# A helical minibinder against a Clostridium phosphopantetheine attachment site

A phenylalanine projects from the start of a target helix, just after a serine, on a hydrophobic patch bordered by acidic side chains. The target is a phosphopantetheine attachment site from an unclassified Clostridium, possibly one domain of a larger protein.

Target sequence: MEPLRLLQEILSEYTDAAVTPSASLIEDLGLDSFLIVYFLTQAEERLGFQIDESEFETIVTIGDVLELAEKAKQS

Starting binder, 77 residues: SEEEERRLAEEREFRKKIKELRAEFEALKALLLEVGDEEARREALRILLKEFRKAIREAEREVEEALEELEEEEEEQ

Folding the sequences together gives this model.
């Protein structure tokens, strides 16, 4: 399954907004601090990678998550 | 179907657990924001984040085990 589609499945019950690579987790999708933590934890498991806690501050959009996942696959 | 309803019930229990964790997280976060020392506050929030990631993974693992047990019961019938 495509990574974006997996992220859309995770978020489907928490937002009605379009889950696209340009969507901001806070401004576009309306997630609070906990839901962001929940979403990123689910993304790690479903996409099979780990997000370092220092990287959490750099994540603004869905595209940022996809980029981290792709980078992990290449290392 | 009864199988689908059981799966939905397990998903509802998971969402209920996640909702409880969210309330606890926000309450603890609010307390930590009152810490005056910025370095201590930042470290405490990092620890809070790490602990709740673990709690979410544990809750997820519990629901996965429950669904696997339902699957095994169906195969044994």
């Amino acid at each position: 399954m495509e990574p974006l589609r997996l992220l859309q499945e995770i978020l489907s019950e928490y937002t009605d907004a379009a889950v696209t690579p340009s969507a901001s987790l806070i401004e576009d999708l309306g997630l609070d601090s906990f839901l962001i933590v929940y979403f990123l934890t689910q993304a790690e498991e479903r996409l099979g990678f780990q997000i370092d806690e220092s990287e959490f501050e750099t994540i603004v959009t869905i595209g940022d998550v996809l980029e981290l996942a792709e980078k992990a696959k290449q290392s | 179907s009864e199988e689908e309803e059981r799966r939905l019930a397990e998903e509802r229990e998971f969402r209920k657990k996640i909702k409880e964790l969210r309330a606890e997280f926000e309450a603890l976060k609010a307390l930590l924001l009152e810490v005056g020392d910025e370095e201590a506050r930042r470290e405490a929030l990092r620890i809070l984040l790490k602990e709740f990631r673990k709690a979410i993974r544990e809750a997820e693992r519990e629901v996965e085990e429950a669904l696997e047990e339902l699957e095994e019961e169906e195969e044994e019938q």

The binder lays two helices across this patch. Each candidate mutates the baseline, meaning the best design so far. All structures and outcomes here are computed rather than measured, and real binding may differ.

## 1. R22V

Against the target, the R22V candidate is predicted to perform worse than the baseline. R22, on binder helix 1, forms a salt bridge with target D32 and rests against target F34 and L35. Valine is short and uncharged, but the candidate has no reliable pose, so the cause of the decline is unclear. The starting design remains the baseline.

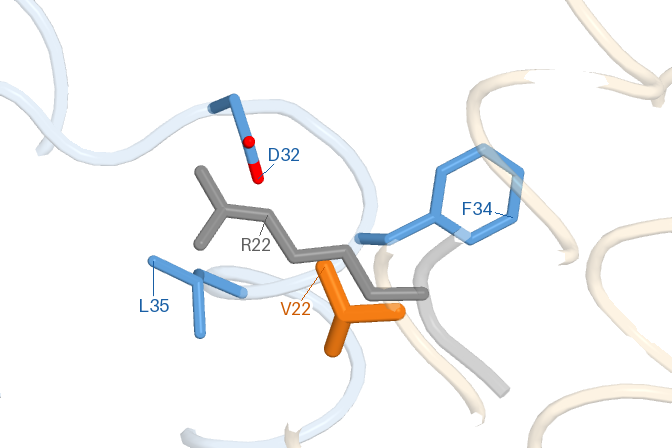
R22V near target D32, F34 and L35, with the old side chain gray, the new one orange and target residues blue. In every panel, a dashed line is a polar contact in that particular model; a bond that most other predictions lack is treated as absent in the text.

## 2. F25W and L32I

One would expect the candidate with F25W and L32I to bind more tightly than the baseline. On binder helix 1, F25 lies against target S33 and F34. Tryptophan keeps those contacts, reaches target V37 and hydrogen-bonds to S33. Binder position 32 makes no lasting contact before or after, so the larger ring is the likelier cause, though it is not tested alone. Both mutations are carried forward.

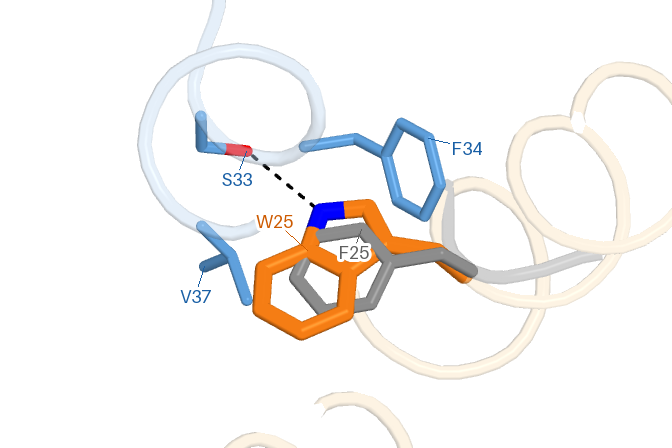
F25W with target S33, F34 and V37.

## 3. I18K and E26L

With I18K and E26L in place, predicted binding is about the same as for the baseline. I18, on binder helix 1, contacts target F34 and Y38. Lysine keeps Y38, loses F34 and hydrogen-bonds to target Y14. E26L removes a negative charge near target D32 and only grazes target S33, while binder R22 loses contact with target L35. Gains and losses may cancel, and neither mutation is kept.

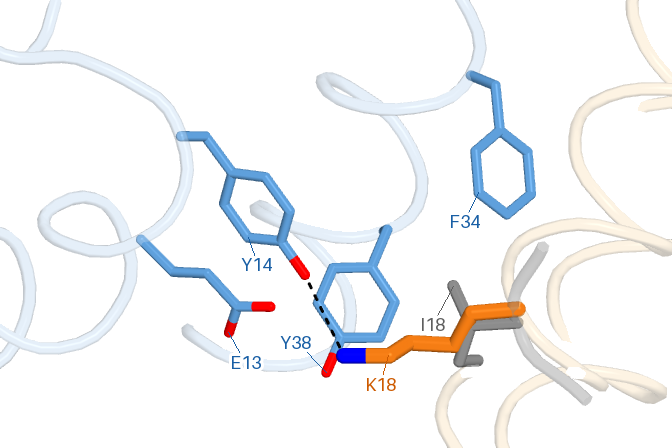
I18K with target E13, Y14, F34 and Y38.

## 4. I18H

The I18H candidate is predicted to perform far worse against the target than the baseline. It cannot be placed with confidence, so its contacts are unknown. A rigid, polar ring may fit beside target F34 and Y38 less easily than isoleucine or a flexible lysine does. The binder keeps I18.

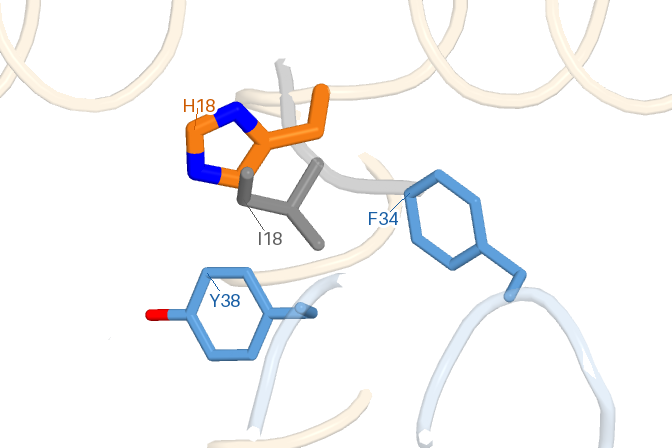
I18H beside target F34 and Y38.

## 5. R15F and R57N

One would expect R15F with R57N to bind more weakly than the baseline. R15, on binder helix 1, only brushes target E13, while R57, on helix 2, forms a salt bridge with target E44. No dependable pose emerges. Removing positive charges that face an acidic surface is a plausible cost, but the two effects cannot be separated. Both mutations are dropped.

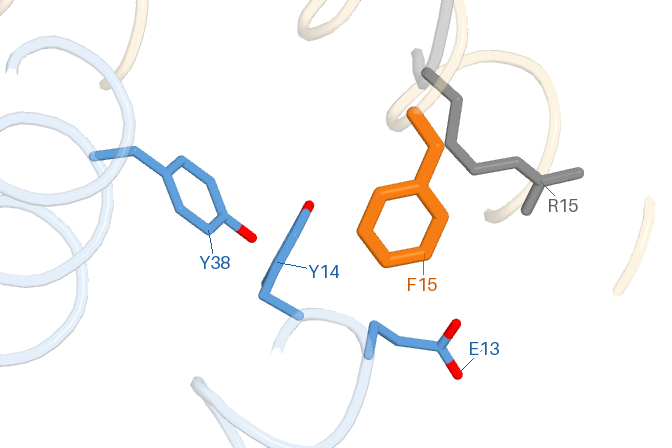
R15F with target E13, Y14 and Y38.

## 6. R22G

With R22G in place, modelled binding is about level with the baseline. Glycine gives up the salt bridge to target D32 and the contact with target L35, and scarcely reaches target F34. Binder R15 meanwhile settles against target E13. The D32 salt bridge therefore seems dispensable in this background, although the baseline retains R22.

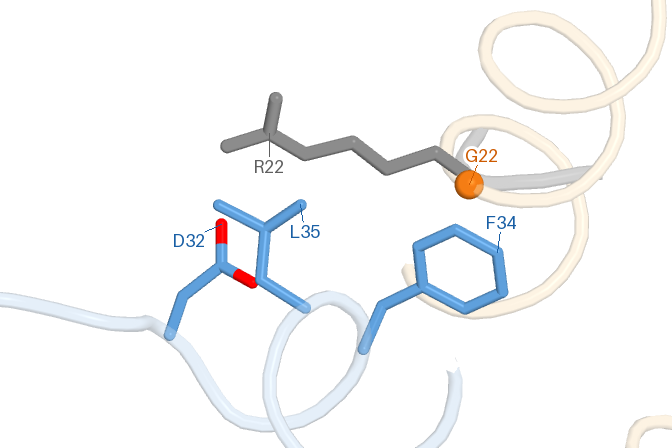
R22G with target D32, F34 and L35.

## 7. R22K and E26I

Against the target, R22K with E26I is predicted to perform far worse than the baseline. On paper the pair looks mild: lysine preserves the charge that pairs with target D32, and isoleucine removes a like charge near that same aspartate. The old contacts do not explain the result, and there is no trustworthy new pose. Neither mutation is kept.

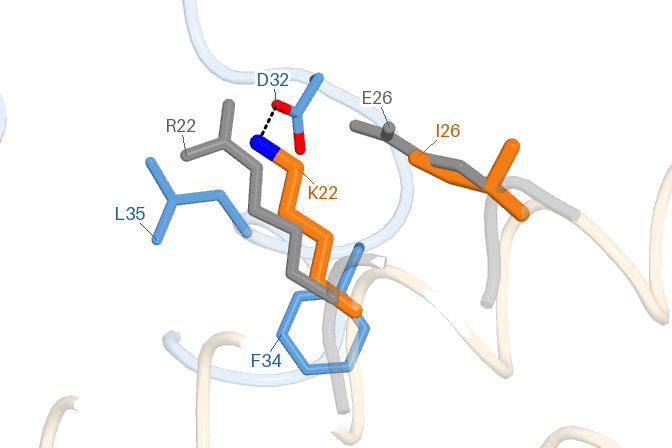
R22K and E26I with target D32, F34 and L35.

## 8. F14M and L49I

One would expect F14M with L49I to bind about as tightly as the baseline. On binder helix 1, methionine skims target Y38 as F14 does. On helix 2, I49 keeps the leucine's contacts with target V37 and F56 but loses target E53. Binder F52 now meets target F34, while binder E11 approaches the like charge of target E13. These shifts appear to balance, and the baseline stands.

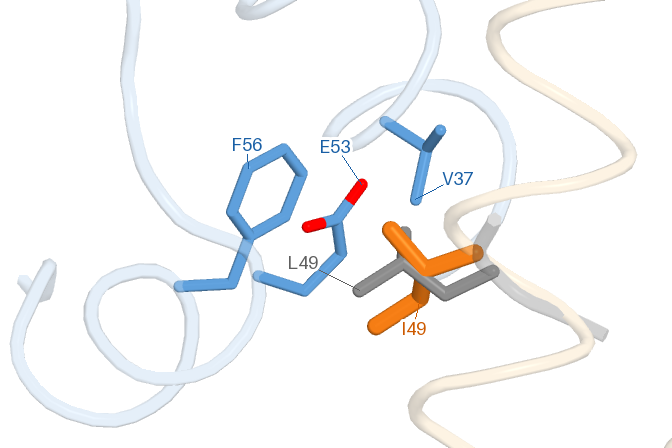
L49I with target V37, E53 and F56.

## 9. L49I

With L49I alone, predicted binding is about the same as for the baseline. Isoleucine contacts target V37, E53 and F56 just as leucine does, and binder R46 gains a salt bridge with target E57. This patch seems to accept either aliphatic shape. The binder keeps L49.

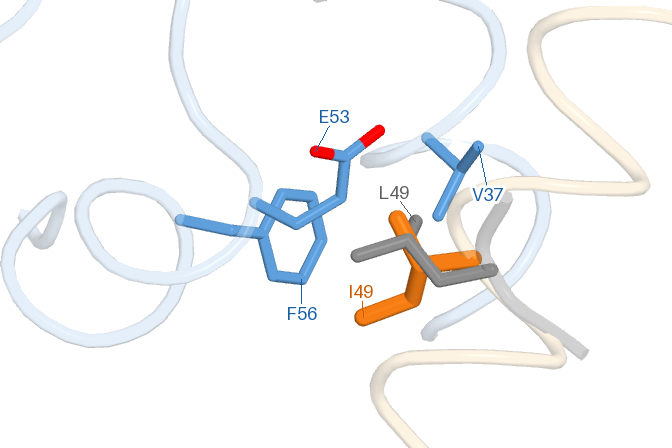
L49I beside target V37, E53 and F56.

## 10. R22K and K54P

The candidate with R22K and K54P is predicted to perform far worse than the baseline. Its placement on the target is uncertain. Binder K54 has no stable target contact, but it lies within helix 2, which proline could kink next to the interface residue R53. R22K, facing target D32, also appears in candidate 7 and may contribute. Both mutations are discarded.

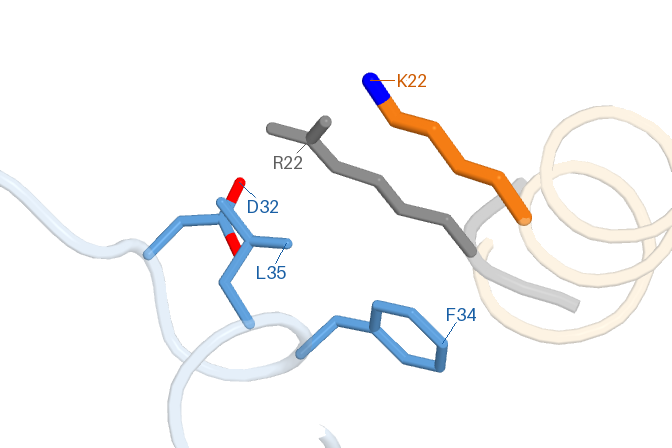
R22K with target D32, F34 and L35, the candidate laid onto the earlier design's pose.

## 11. L21M

One would expect the L21M candidate to bind about as tightly as the baseline. Both side chains reach from binder helix 1 to target F34, and binder F52 also gains contact with that ring. Methionine probably supplies much the same hydrophobic surface as leucine. The baseline is unchanged.

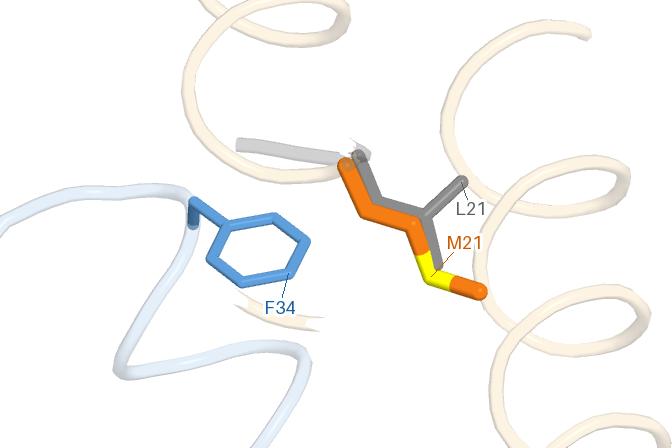
L21M beside target F34.

## 12. F14L and R53E

With F14L and R53E in place, predicted binding is far weaker than for the baseline. R53, on binder helix 2, forms a salt bridge with target E44, hydrogen-bonds to the backbone of target I51 and lies against target F56. A glutamate here would probably be repelled by E44. However, no reliable pose confirms this, and F14L, near target Y38, may share the blame. Neither is kept.

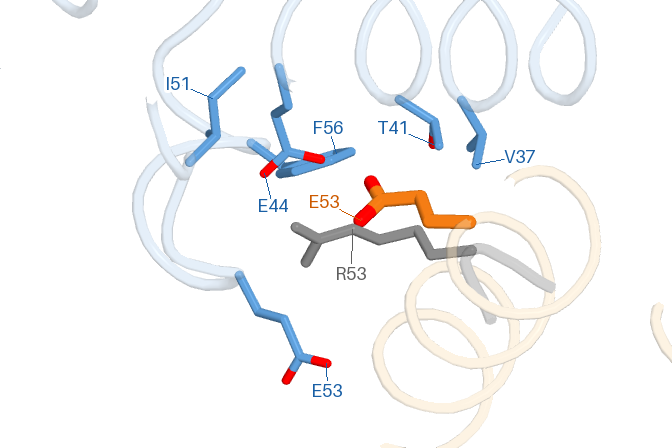
R53E with target V37, T41, E44, I51, E53 and F56, the candidate laid onto the earlier design's pose.

## 13. E60L

Against the target, the E60L candidate is predicted to perform far better than the baseline. E60, on binder helix 2, hydrogen-bonds to target Q42, whereas leucine nestles against target T41 and Q42. Binder R57 and R61 both gain salt bridges with target E45, although binder R22 loses target L35 and binder R53 loses target F56.

Leucine probably extends the hydrophobic interface while removing a negative charge from an acidic neighbourhood, which may help the arginines engage E45. This candidate becomes the baseline.

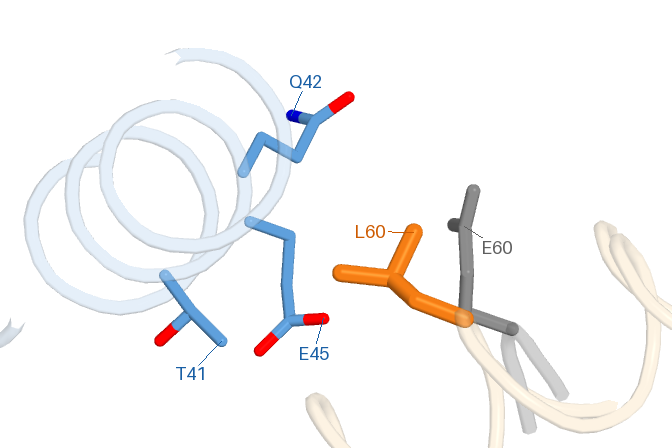
E60L with target T41, Q42 and E45.

## 14. K29L and E68R

One would expect K29L with E68R to bind more tightly than the baseline. On binder helix 1, K29L trades a hydrogen bond to target S33 for a glancing touch. Position 68, on helix 2, has no persistent contact in either form, and binder R53 regains target F56. The contacts do not clearly explain the gain or assign it to either mutation. Both are carried forward.

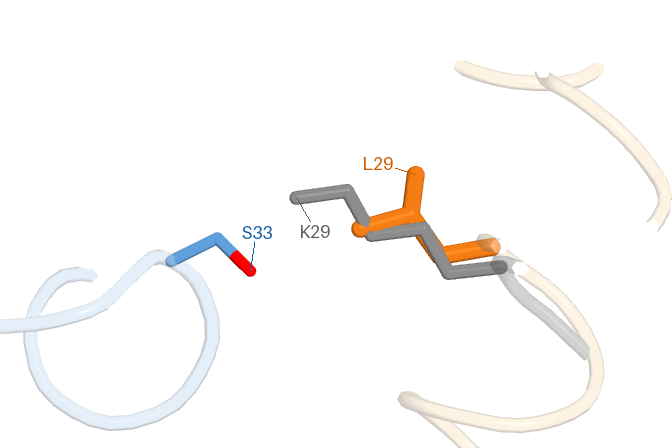
K29L beside target S33.

## 15. F14I

With F14I in place, computed binding is far weaker than for the baseline. In this baseline, binder F14 sits against target Y38. Isoleucine holds no steady contact, and the salt bridge from binder R46 to target E53 disappears too. A short, beta-branched side chain may lack the reach of phenylalanine or of the methionine tolerated earlier. The binder keeps F14.

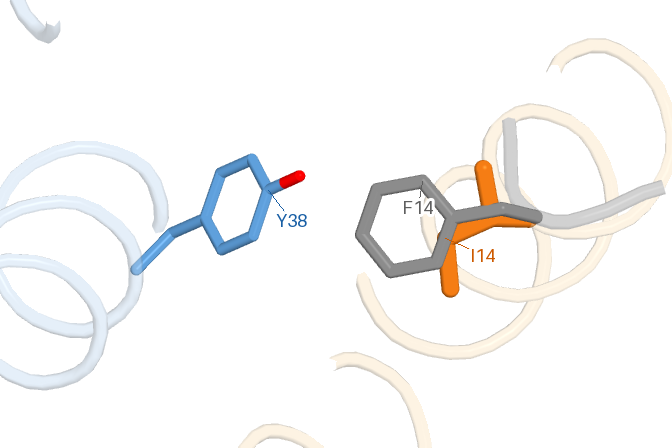
F14I beside target Y38.

## 16. R22L and L29M

The candidate with R22L and L29M is predicted to perform far worse than the baseline. Binder L22 still meets target F34 but cannot pair with target D32, and binder M29 loses the light touch on target S33. Binder L49 also leaves target V37, while binder E26 no longer sits near D32. Since glycine is tolerated at position 22 in candidate 6, the lost salt bridge may not be the whole explanation. Both mutations are dropped.

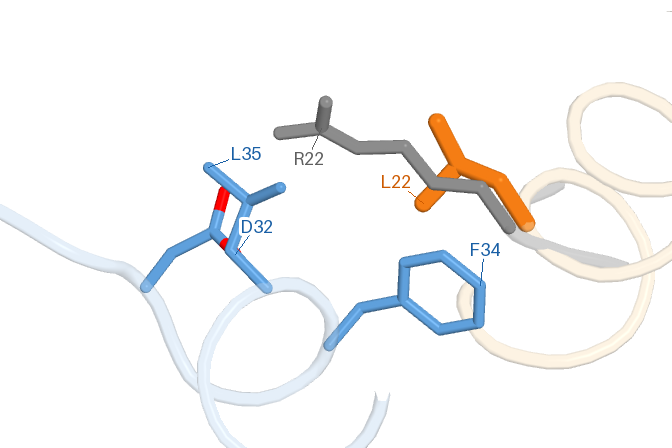
R22L with target D32, F34 and L35.

## 17. F14L and L21V

One would expect F14L with L21V to bind far more weakly than the baseline. Binder L14 only grazes target Y38, while V21 still contacts target F34. Shrinking both side chains may leave helix 1 fitting loosely over the target's aromatic rings, but neither mutation is tested alone. The baseline stands.

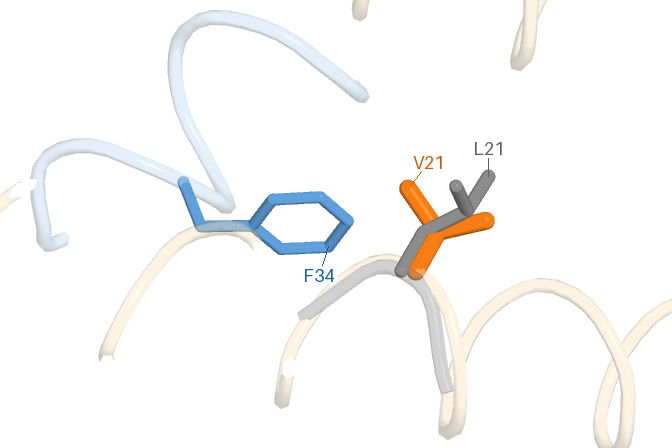
L21V beside target F34.

## 18. R22G and W25F

With R22G and W25F in place, predicted binding is far weaker than for the baseline. Glycine loses the salt bridge to target D32 and hardly meets target F34. Phenylalanine keeps contact with target S33, F34 and V37 but lacks the hydrogen bond to S33. Binder L49 loses target V37, and binder E26 gains a hydrogen bond to the target F34 backbone.

R22G alone makes little difference in candidate 6, which points toward W25F or the combination, though the baseline has since changed. Neither mutation is kept.

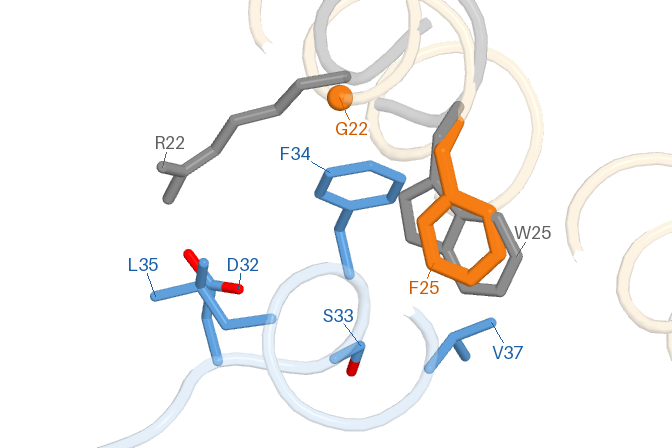
W25F and R22G with target D32, S33, F34, L35 and V37.

## The final design

The best design is candidate 14, which carries F25W, K29L, L32I, E60L and E68R. It is predicted to bind far better than the starting design, and its modelled interface is confident.

Final sequence: SEEEERRLAEEREFRKKIKELRAEWEALLALILEVGDEEARREALRILLKEFRKAIREALREVEEALRELEEEEEEQ

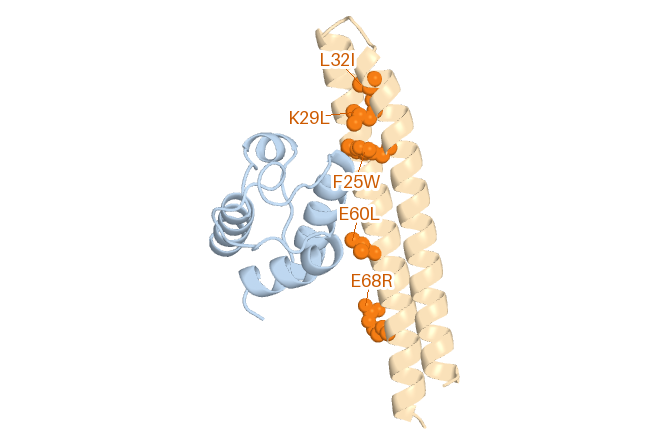
The final complex, with the target pale blue, the binder pale orange and side chains that differ from the start as orange spheres.

## What this target wants

The predictions favor hydrophobic cover over target F34, V37 and Y38, supplied by binder F14, I18, L21, W25, L49 and I56. Tryptophan appears to suit position 25 because it can also hydrogen-bond to target S33. Binder position 21 accepts methionine, and position 49 accepts isoleucine. The clearest single gain comes from leucine replacing glutamate at binder position 60, against target T41 and Q42.

Around this core, the favored design sets arginines against the target's acids: binder R15, R22, R46, R53 and R61 pair with target E13, D32, E53, E44 and E45, respectively. Not every pair need be essential, but no candidate that replaces R22 improves on its baseline.

The predictions disfavor isoleucine at binder position 14, histidine at 18 and valine at 22. On the weaker evidence of paired mutations, they also argue against shrinking positions 14 and 21 together, placing an acid at position 53, or putting proline within helix 2.